Side-chain swaps in a nanobody against a cellulose binding domain-containing protein

The target was a cellulose binding domain-containing protein from Micromonosporaceae, possibly a single domain of it.

Target sequence: MEQRVRRGVRAHQPGSTAVTSWVVEFDLPAGSRVSSSWSSVRTQTGQHYRFTNATYNGDIAPGASEAFGFNVAGTGTPVNCTVNGRPC

Starting nanobody, numbered sequentially along the chain: QVQLQESGGGLVQAGGSLRLSCAASGSTSSIFEMGWYRQAPGKEREFVAGIKSDGNTNYADSVKGRFTISRDNDTVYLQMNSLKPEDTAVYYCAAWPLDPVNPNLLPMYWGQGTQVTVSS

Predicted structure:
Amino acid sequence: MEQRVRRGVRAHQPGSTAVTSWVVEFDLPAGSRVSSSWSSVRTQTGQHYRFTNATYNGDIAPGASEAFGFNVAGTGTPVNCTVNGRPC
Amino acid sequence: QVQLQESGGGLVQAGGSLRLSCAASGSTSSIFEMGWYRQAPGKEREFVAGIKSDGNTNYADSVKGRFTISRDNDTVYLQMNSLKPEDTAVYYCAAWPLDPVNPNLLPMYWGQGTQVTVSS
Repeated sequence: MEQRVRRGVRAHQPGSTAVTSWVVEFDLPAGSRVSSSWSSVRTQTGQHYRFTNATYNGDIAPGASEAFGFNVAGTGTPVNCTVNGRPC
Repeated sequence: QVQLQESGGGLVQAGGSLRLSCAASGSTSSIFEMGWYRQAPGKEREFVAGIKSDGNTNYADSVKGRFTISRDNDTVYLQMNSLKPEDTAVYYCAAWPLDPVNPNLLPMYWGQGTQVTVSS
């Protein structure tokens, strides 16, 4: 039976400027994969995952956050995570 | 660490209303966001509505003006008005707690789901 782990990433917008979109990227260790995801649009190249905002959660006010979630099949934890180019 | 208990689902005629509730318990001292997702047979789970600890709300376009999310401490409600057959789905409560050690890579919690069936 393959282990599945629910995870989420909070896309936090620091500073005084709002954004109207966000991109989260991360890698998973070999042997793990994203099996499902929500509140985002997922694309993948090998073990690299890119999540962009859904139609309803792209606007982030200064100091605010949005979030999305996913299930990981396997025991790996995301590494090299960025939100709009900034480390998670 | 967080348990979610949904209630309020059922069978309703098109044009009718239902109110869903979800109570969170366990280590709930800092929940960033609570919300509702739904999943119809053969489809992926989709966002319905969410409410953050600061009161900010988001709605899927398909439910705006018909559904209202509200929150009282660690209980979230979804008032669903003017229901349509396409709203038929299992509705899942979800919660995003803050993790003081890793605030940006948080575990997400789901309830077991409550069925909403809208007949024409």

All structures and binding outcomes below were predicted by computation, and none was measured.

The first trial combined W96S and L106R in the binder's CDR3. W96 had rested on target G8, A67, F68 and G69, while L106 had formed a backbone-to-backbone hydrogen bond with target G8. The pair weakened predicted affinity relative to the starting design. The variant could not be placed reliably on the target. Losing a large ring or adding a positive charge near target R10 might have been responsible, but the swaps were not separated.

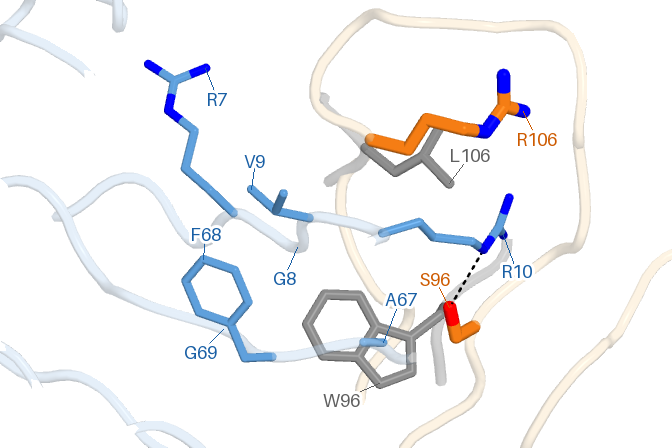
W96S and L106R near target G8, R10, A67 and F68, with old side chains in gray, new ones in orange and target residues in blue. Throughout, dashed lines are the polar contacts of just the one model drawn; the text follows the consensus of the predictions, so the two can differ.

Trial 2 made F32L in CDR1, where the phenylalanine had lain against target R10 and S65. With this swap, the binder was predicted to bind worse. No dependable pose emerged, so any need for a flat ring against the arginine remained conjecture.

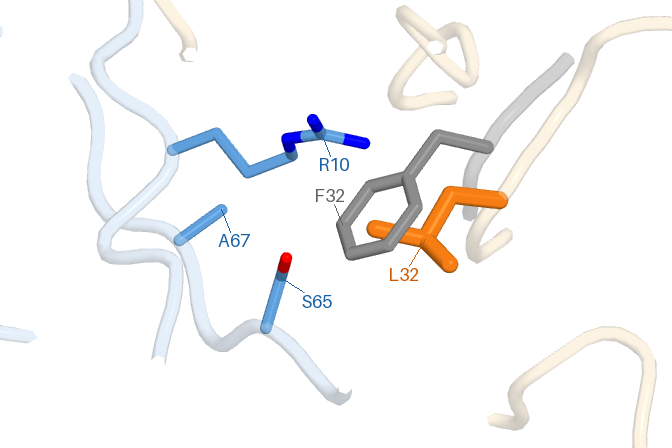
F32L with target R10, S65 and A67.

Trial 3 made L105F in CDR3, at a leucine that had only grazed target G8, V9, P78 and C81. The computed effect on binding was an improvement, and the variant became the current lead. F105 packed against target V9, P78, C81 and C88, and binder N58 gained contact with target Y56. The larger ring probably filled a nonpolar patch that leucine had barely reached.

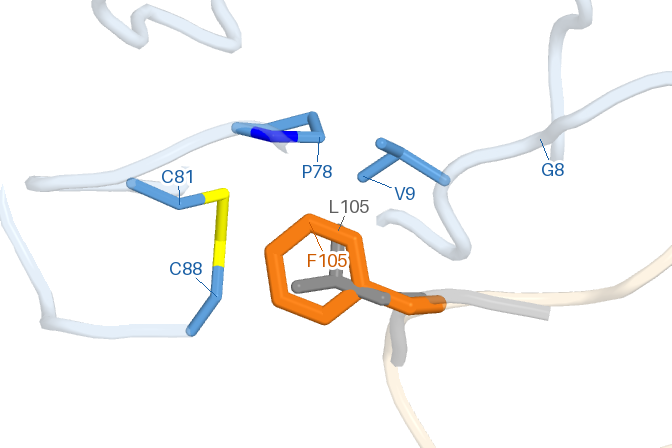
L105F with target V9, P78, C81 and C88.

Trial 4 made D99L, at a CDR3 aspartate without any persistent target contact. Taken on its own, the swap appeared to disfavor binding in the prediction. The binding pose became uncertain. Contacts did not explain this, although the aspartate may have helped shape the loop.

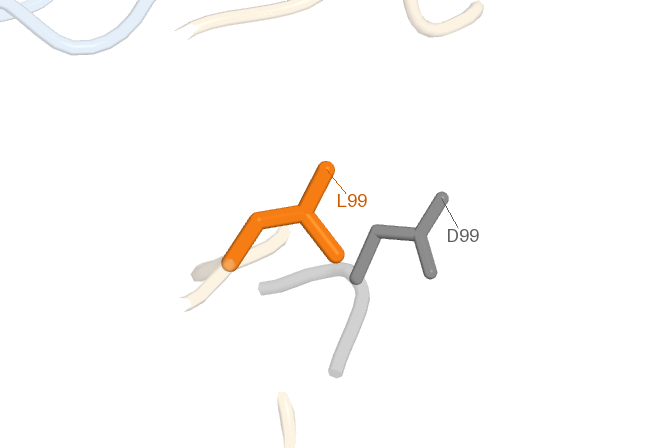
D99L, laid onto the earlier design's pose, with no target residue close enough to be drawn.

Trial 5 paired W96Y with P107N in CDR3. W96 had packed against target G8, F68 and G69, and P107 had brushed target R6. Predicted affinity increased greatly over the current lead, and both swaps were carried forward. Y96 hydrogen-bonded to target W38, while N107 stayed marginal to R6. Binder L106 gained packing on target V9, and binder E33 no longer lay near the like-charged target E66, though binder N104 lost one hydrogen bond to target R10. The new bond, reduced repulsion or a loop freed from proline could each have contributed, so neither swap could be credited alone.

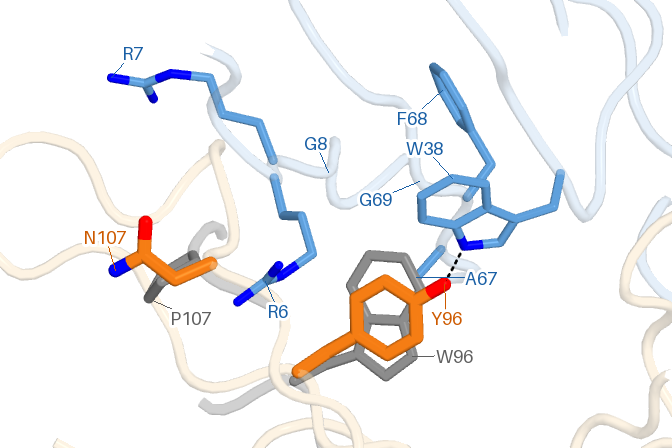
W96Y and P107N with target R6, G8, W38, F68 and G69.

Trial 6 made N58Y in CDR2. The asparagine had touched target Y56 and hydrogen-bonded to target E66. The swap sharply weakened predicted affinity. Y58 made only glancing contact with either residue, and a new hydrogen bond from binder K52 to the backbone of target S65 did not compensate. Tyrosine was probably too long to reproduce the geometry of the short amide.

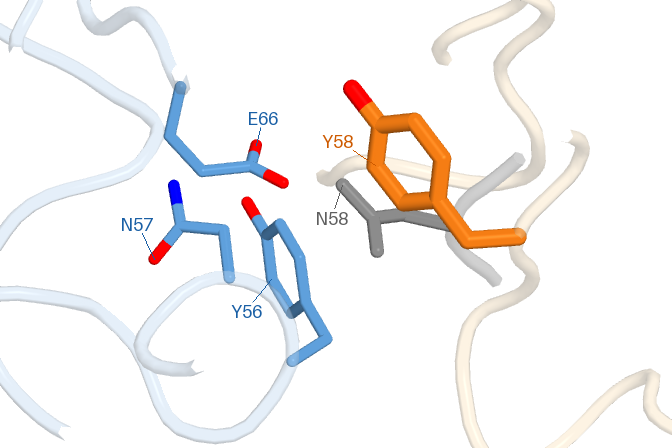
N58Y with target Y56, N57 and E66.

Trial 7 made Y59D, at a CDR2 residue that had just skirted target Y56. The binder was expected to bind about equally well, and the swap was not kept. D59 touched Y56 just as lightly, suggesting that this side chain contributed little to the interface.

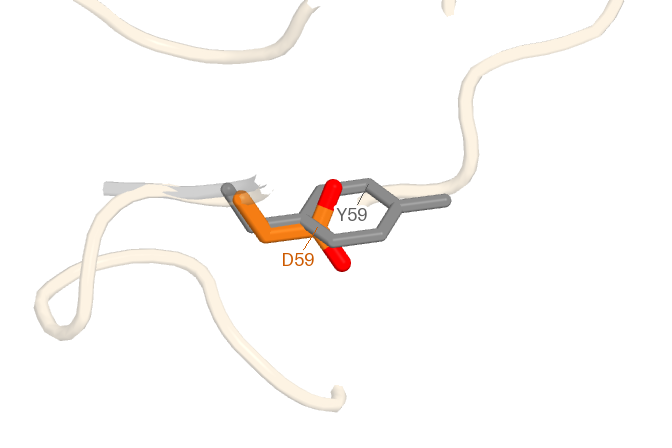
Y59D, with no target residue close enough to be drawn.

Trial 8 made F32Y. In the current lead, F32 had packed against target R10, S65 and A67. The modelled effect on binding was a large reduction. Y32 kept R10 and S65 and hydrogen-bonded to the S65 backbone, but it lost A67, and binder N58 lost its packing on target Y56. Accommodating the hydroxyl may have shifted the binder at a cost greater than the bond repaid.

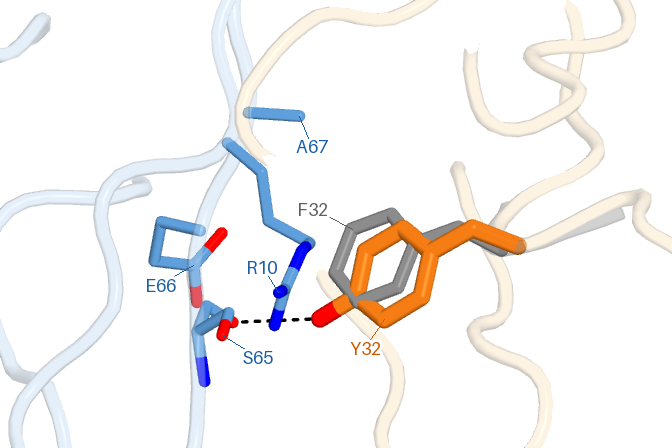
F32Y with target R10, S65, E66 and A67.

Trial 9 made L106D. Besides its backbone bond to target G8, the leucine had covered target G8, V9 and R10. By itself, the swap appeared to strongly disfavor predicted binding. D106 kept only the backbone bond. New contacts arose elsewhere, including binder D61 with target T55, but binder N104 lost its backbone pairing with target R10, and binder K52 and N58 lost packing. A short, charged side chain probably could not replace leucine's nonpolar cover of this strand, even beside an arginine.

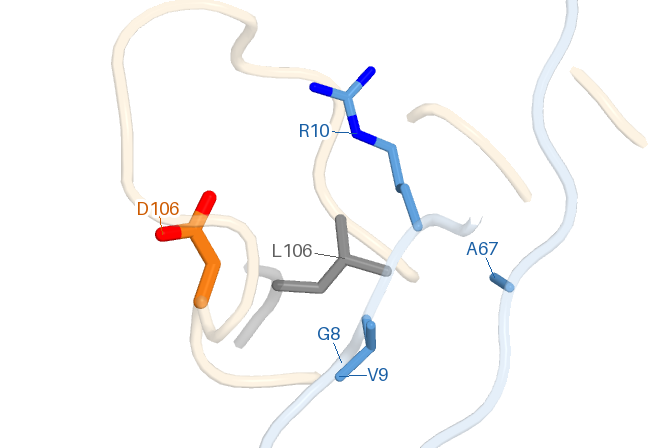
L106D with target G8, V9, R10 and A67.

Trial 10 made L106T, replacing the same leucine on target G8, V9 and R10 with a small, uncharged residue. Computed affinity decreased steeply from that of the current lead. T106 retained the backbone bond but packed only against G8. Binder F32 lost target R10, and binder R45 came near the like-charged target R6. Charge alone was therefore unlikely to explain the aspartate result, since both replacements lacked leucine's reach.

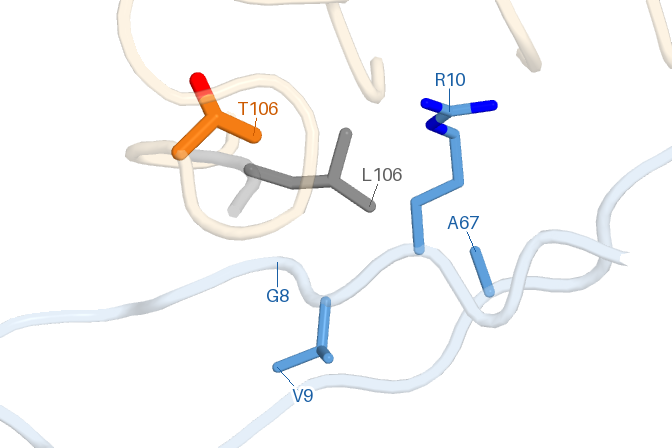
L106T with target G8, V9, R10 and A67.

Trial 11 made M108V in CDR3. The methionine had packed against target W38 and formed a backbone hydrogen bond to target R6. The swap improved predicted affinity and entered the current lead. V108 lacked that bond but packed against target R6 and R7 as well as W38. A compact, branched side chain with a preference for extended backbone may have seated better along this strand than flexible methionine.

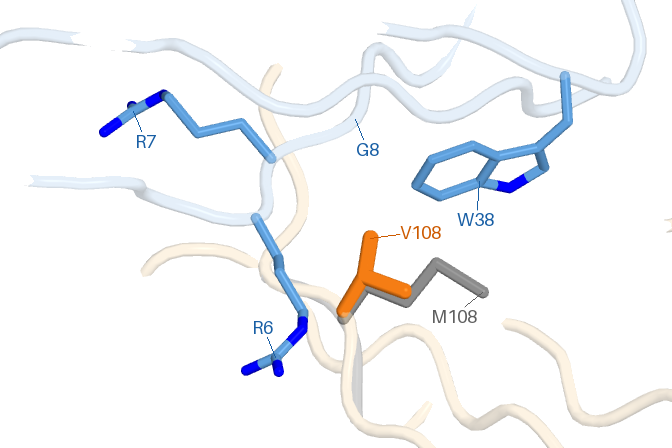
M108V with target R6, R7, G8 and W38.

Trial 12 made L106M. The leucine now lay against target A67 as well as G8, V9 and R10. With methionine there, the binder was predicted to bind worse. M106 preserved the backbone bond and the packing on G8, V9 and R10 but missed A67, and binder F32 lost target R10. Its nonpolar length probably made it a milder change than aspartate or threonine, while its unbranched shape fitted less well than leucine's.

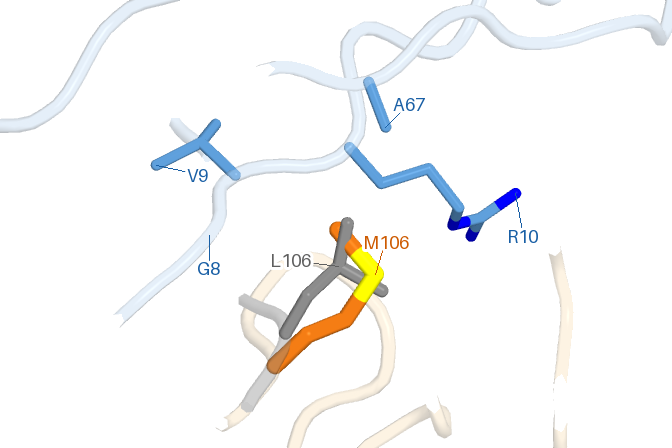
L106M with target G8, V9, R10 and A67.

Trial 13 made F105I, at the ring that had sat on target V9, P78 and C81. The computed effect, judged against the current lead, was a reduction in binding. I105 only grazed target G8, V9 and C81. This echoed the original leucine and suggested that the patch needed a ring's breadth as well as nonpolar character.

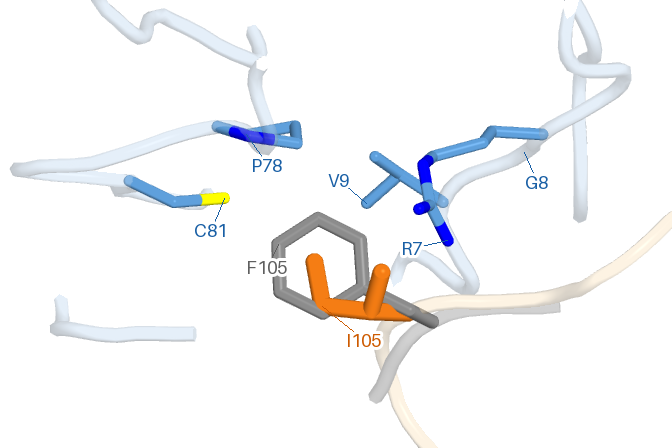
F105I with target G8, V9, P78 and C81.

Trial 14 combined Y96I and L106I. Y96 had hydrogen-bonded to target W38, and L106 had spanned target G8, V9, R10 and A67. Taken together, the swaps appeared to heavily disfavor binding in the model. No credible pose was obtained. Isoleucine could not supply the tyrosine's hydrogen bond and, like threonine, branched close to the backbone at 106, but the share of each swap was unresolved.

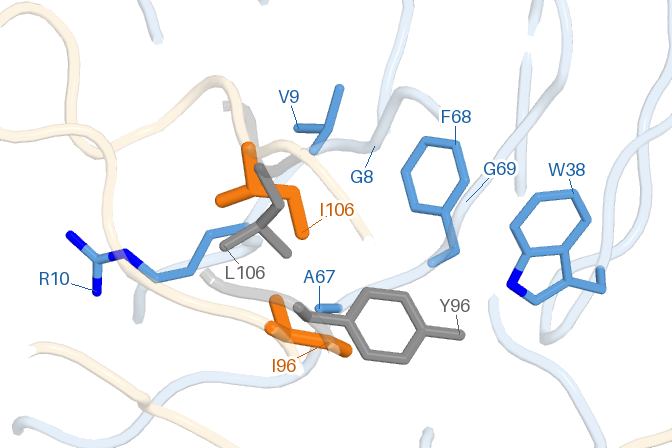
Y96I and L106I with target G8, V9, R10, W38 and A67.

Trial 15 combined F32L and Y96L. F32 had contacted target R10, S65 and A67, and Y96 had bonded to target W38. Predicted affinity was roughly maintained, and the current lead stayed unchanged. L32 kept R10 and S65, L96 only brushed target A67, and binder F105 added target C88. The contacts did not explain this tolerance, given that F32L alone had hurt the starting design. In this setting, neither ring nor the bond to W38 seemed indispensable.

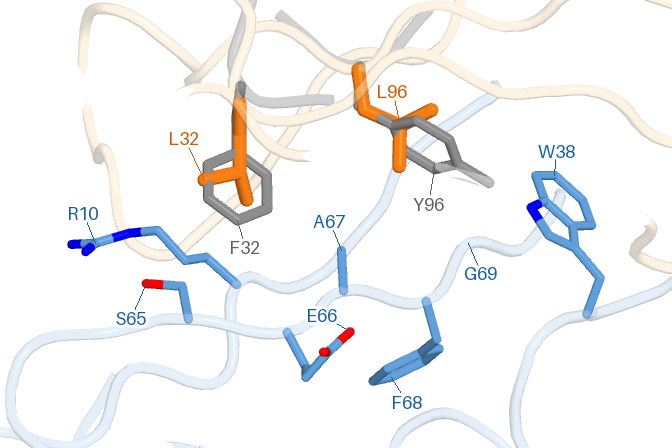
F32L and Y96L with target R10, W38, S65 and A67.

Trial 16 paired F32Y with N102G in CDR3. F32 had rested on target R10, S65 and A67, while N102 had lightly touched target C88. The pair greatly weakened predicted affinity. Y32 again bonded to the S65 backbone but lost both R10 and A67, and G102 made no lasting contact. Hydrogen bonds from binder N58 to target E66 and from binder P103 to target R10 disappeared. The earlier result with F32Y alone made tyrosine a likely contributor, leaving the effect of glycine unknown.

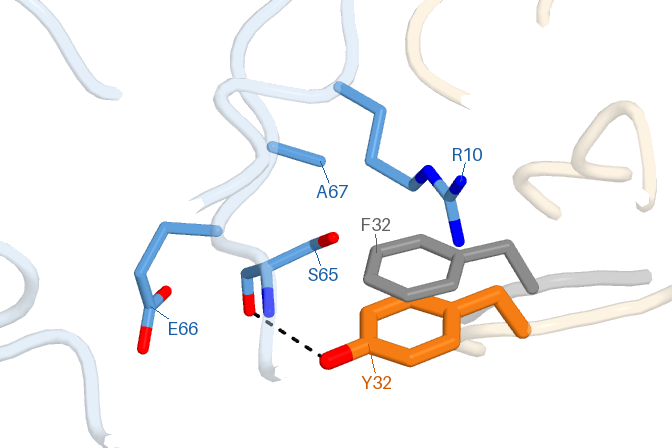
F32Y with target R10, S65, E66 and A67.

Trial 17 repeated L106T, now alongside V108, where the leucine had covered target G8, V9, R10 and A67. The binder was predicted to bind far worse. T106 again kept only its backbone bond and packing with G8. Binder V108 lost target R6, and binder E33 approached the like-charged target E66. Added contacts from binder Y96 to target G8 and A67 apparently could not replace those of the leucine.

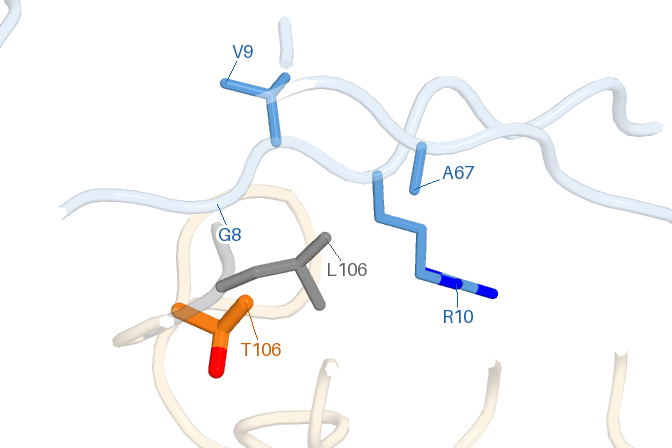
L106T with target G8, V9, R10 and A67.

The best design overall came from trial 11 and carried W96Y, L105F, P107N and M108V. Its interface was modelled with confidence, and it was predicted to bind far better than the start.

Final sequence: QVQLQESGGGLVQAGGSLRLSCAASGSTSSIFEMGWYRQAPGKEREFVAGIKSDGNTNYADSVKGRFTISRDNDTVYLQMNSLKPEDTAVYYCAAYPLDPVNPNFLNVYWGQGTQVTVSS

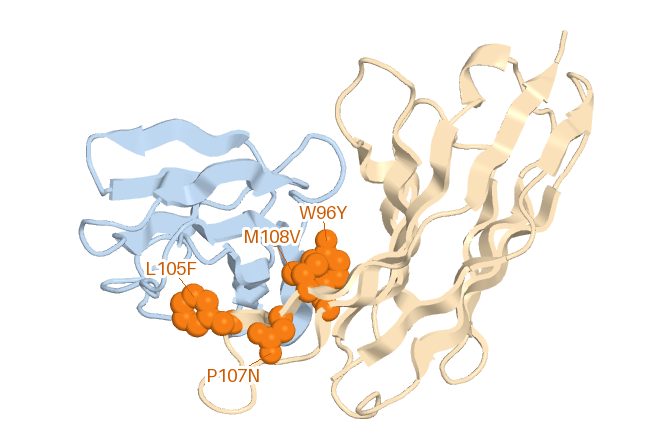
The whole final complex, with the target in pale blue, the binder in pale orange and side chains that differ from the start as orange spheres.

The predictions favored a CDR3 lying along the target strand from R6 to R10, with binder N104 and L106 pairing their backbones with target R10 and G8, and binder P103 also bonding to R10. Nonpolar shape mattered along this stretch: leucine at 106 across target G8, V9, R10 and A67, phenylalanine at 105 on target V9, P78 and C81, and compact valine at 108 against target R6, R7 and W38. Y96 with N107 was favored as a pair, although leucine at 96 was tolerated alongside L32.

Outside CDR3, the predictions favored phenylalanine at binder position 32 against target R10, S65 and A67, and the short amide of binder N58 bonded to target E66. The binder's K52 salt bridge to target E66 and its framework contacts (Y37 with target W38 and S39, F47 with target Y56, W110 with target R6 and W38) were present but never varied. The models disfavored tyrosine at 32 or 58, leucine or isoleucine at 105, and every tested replacement of L106, especially short polar ones. They also disfavored leucine in place of D99, even though that aspartate had no steady contact with the target.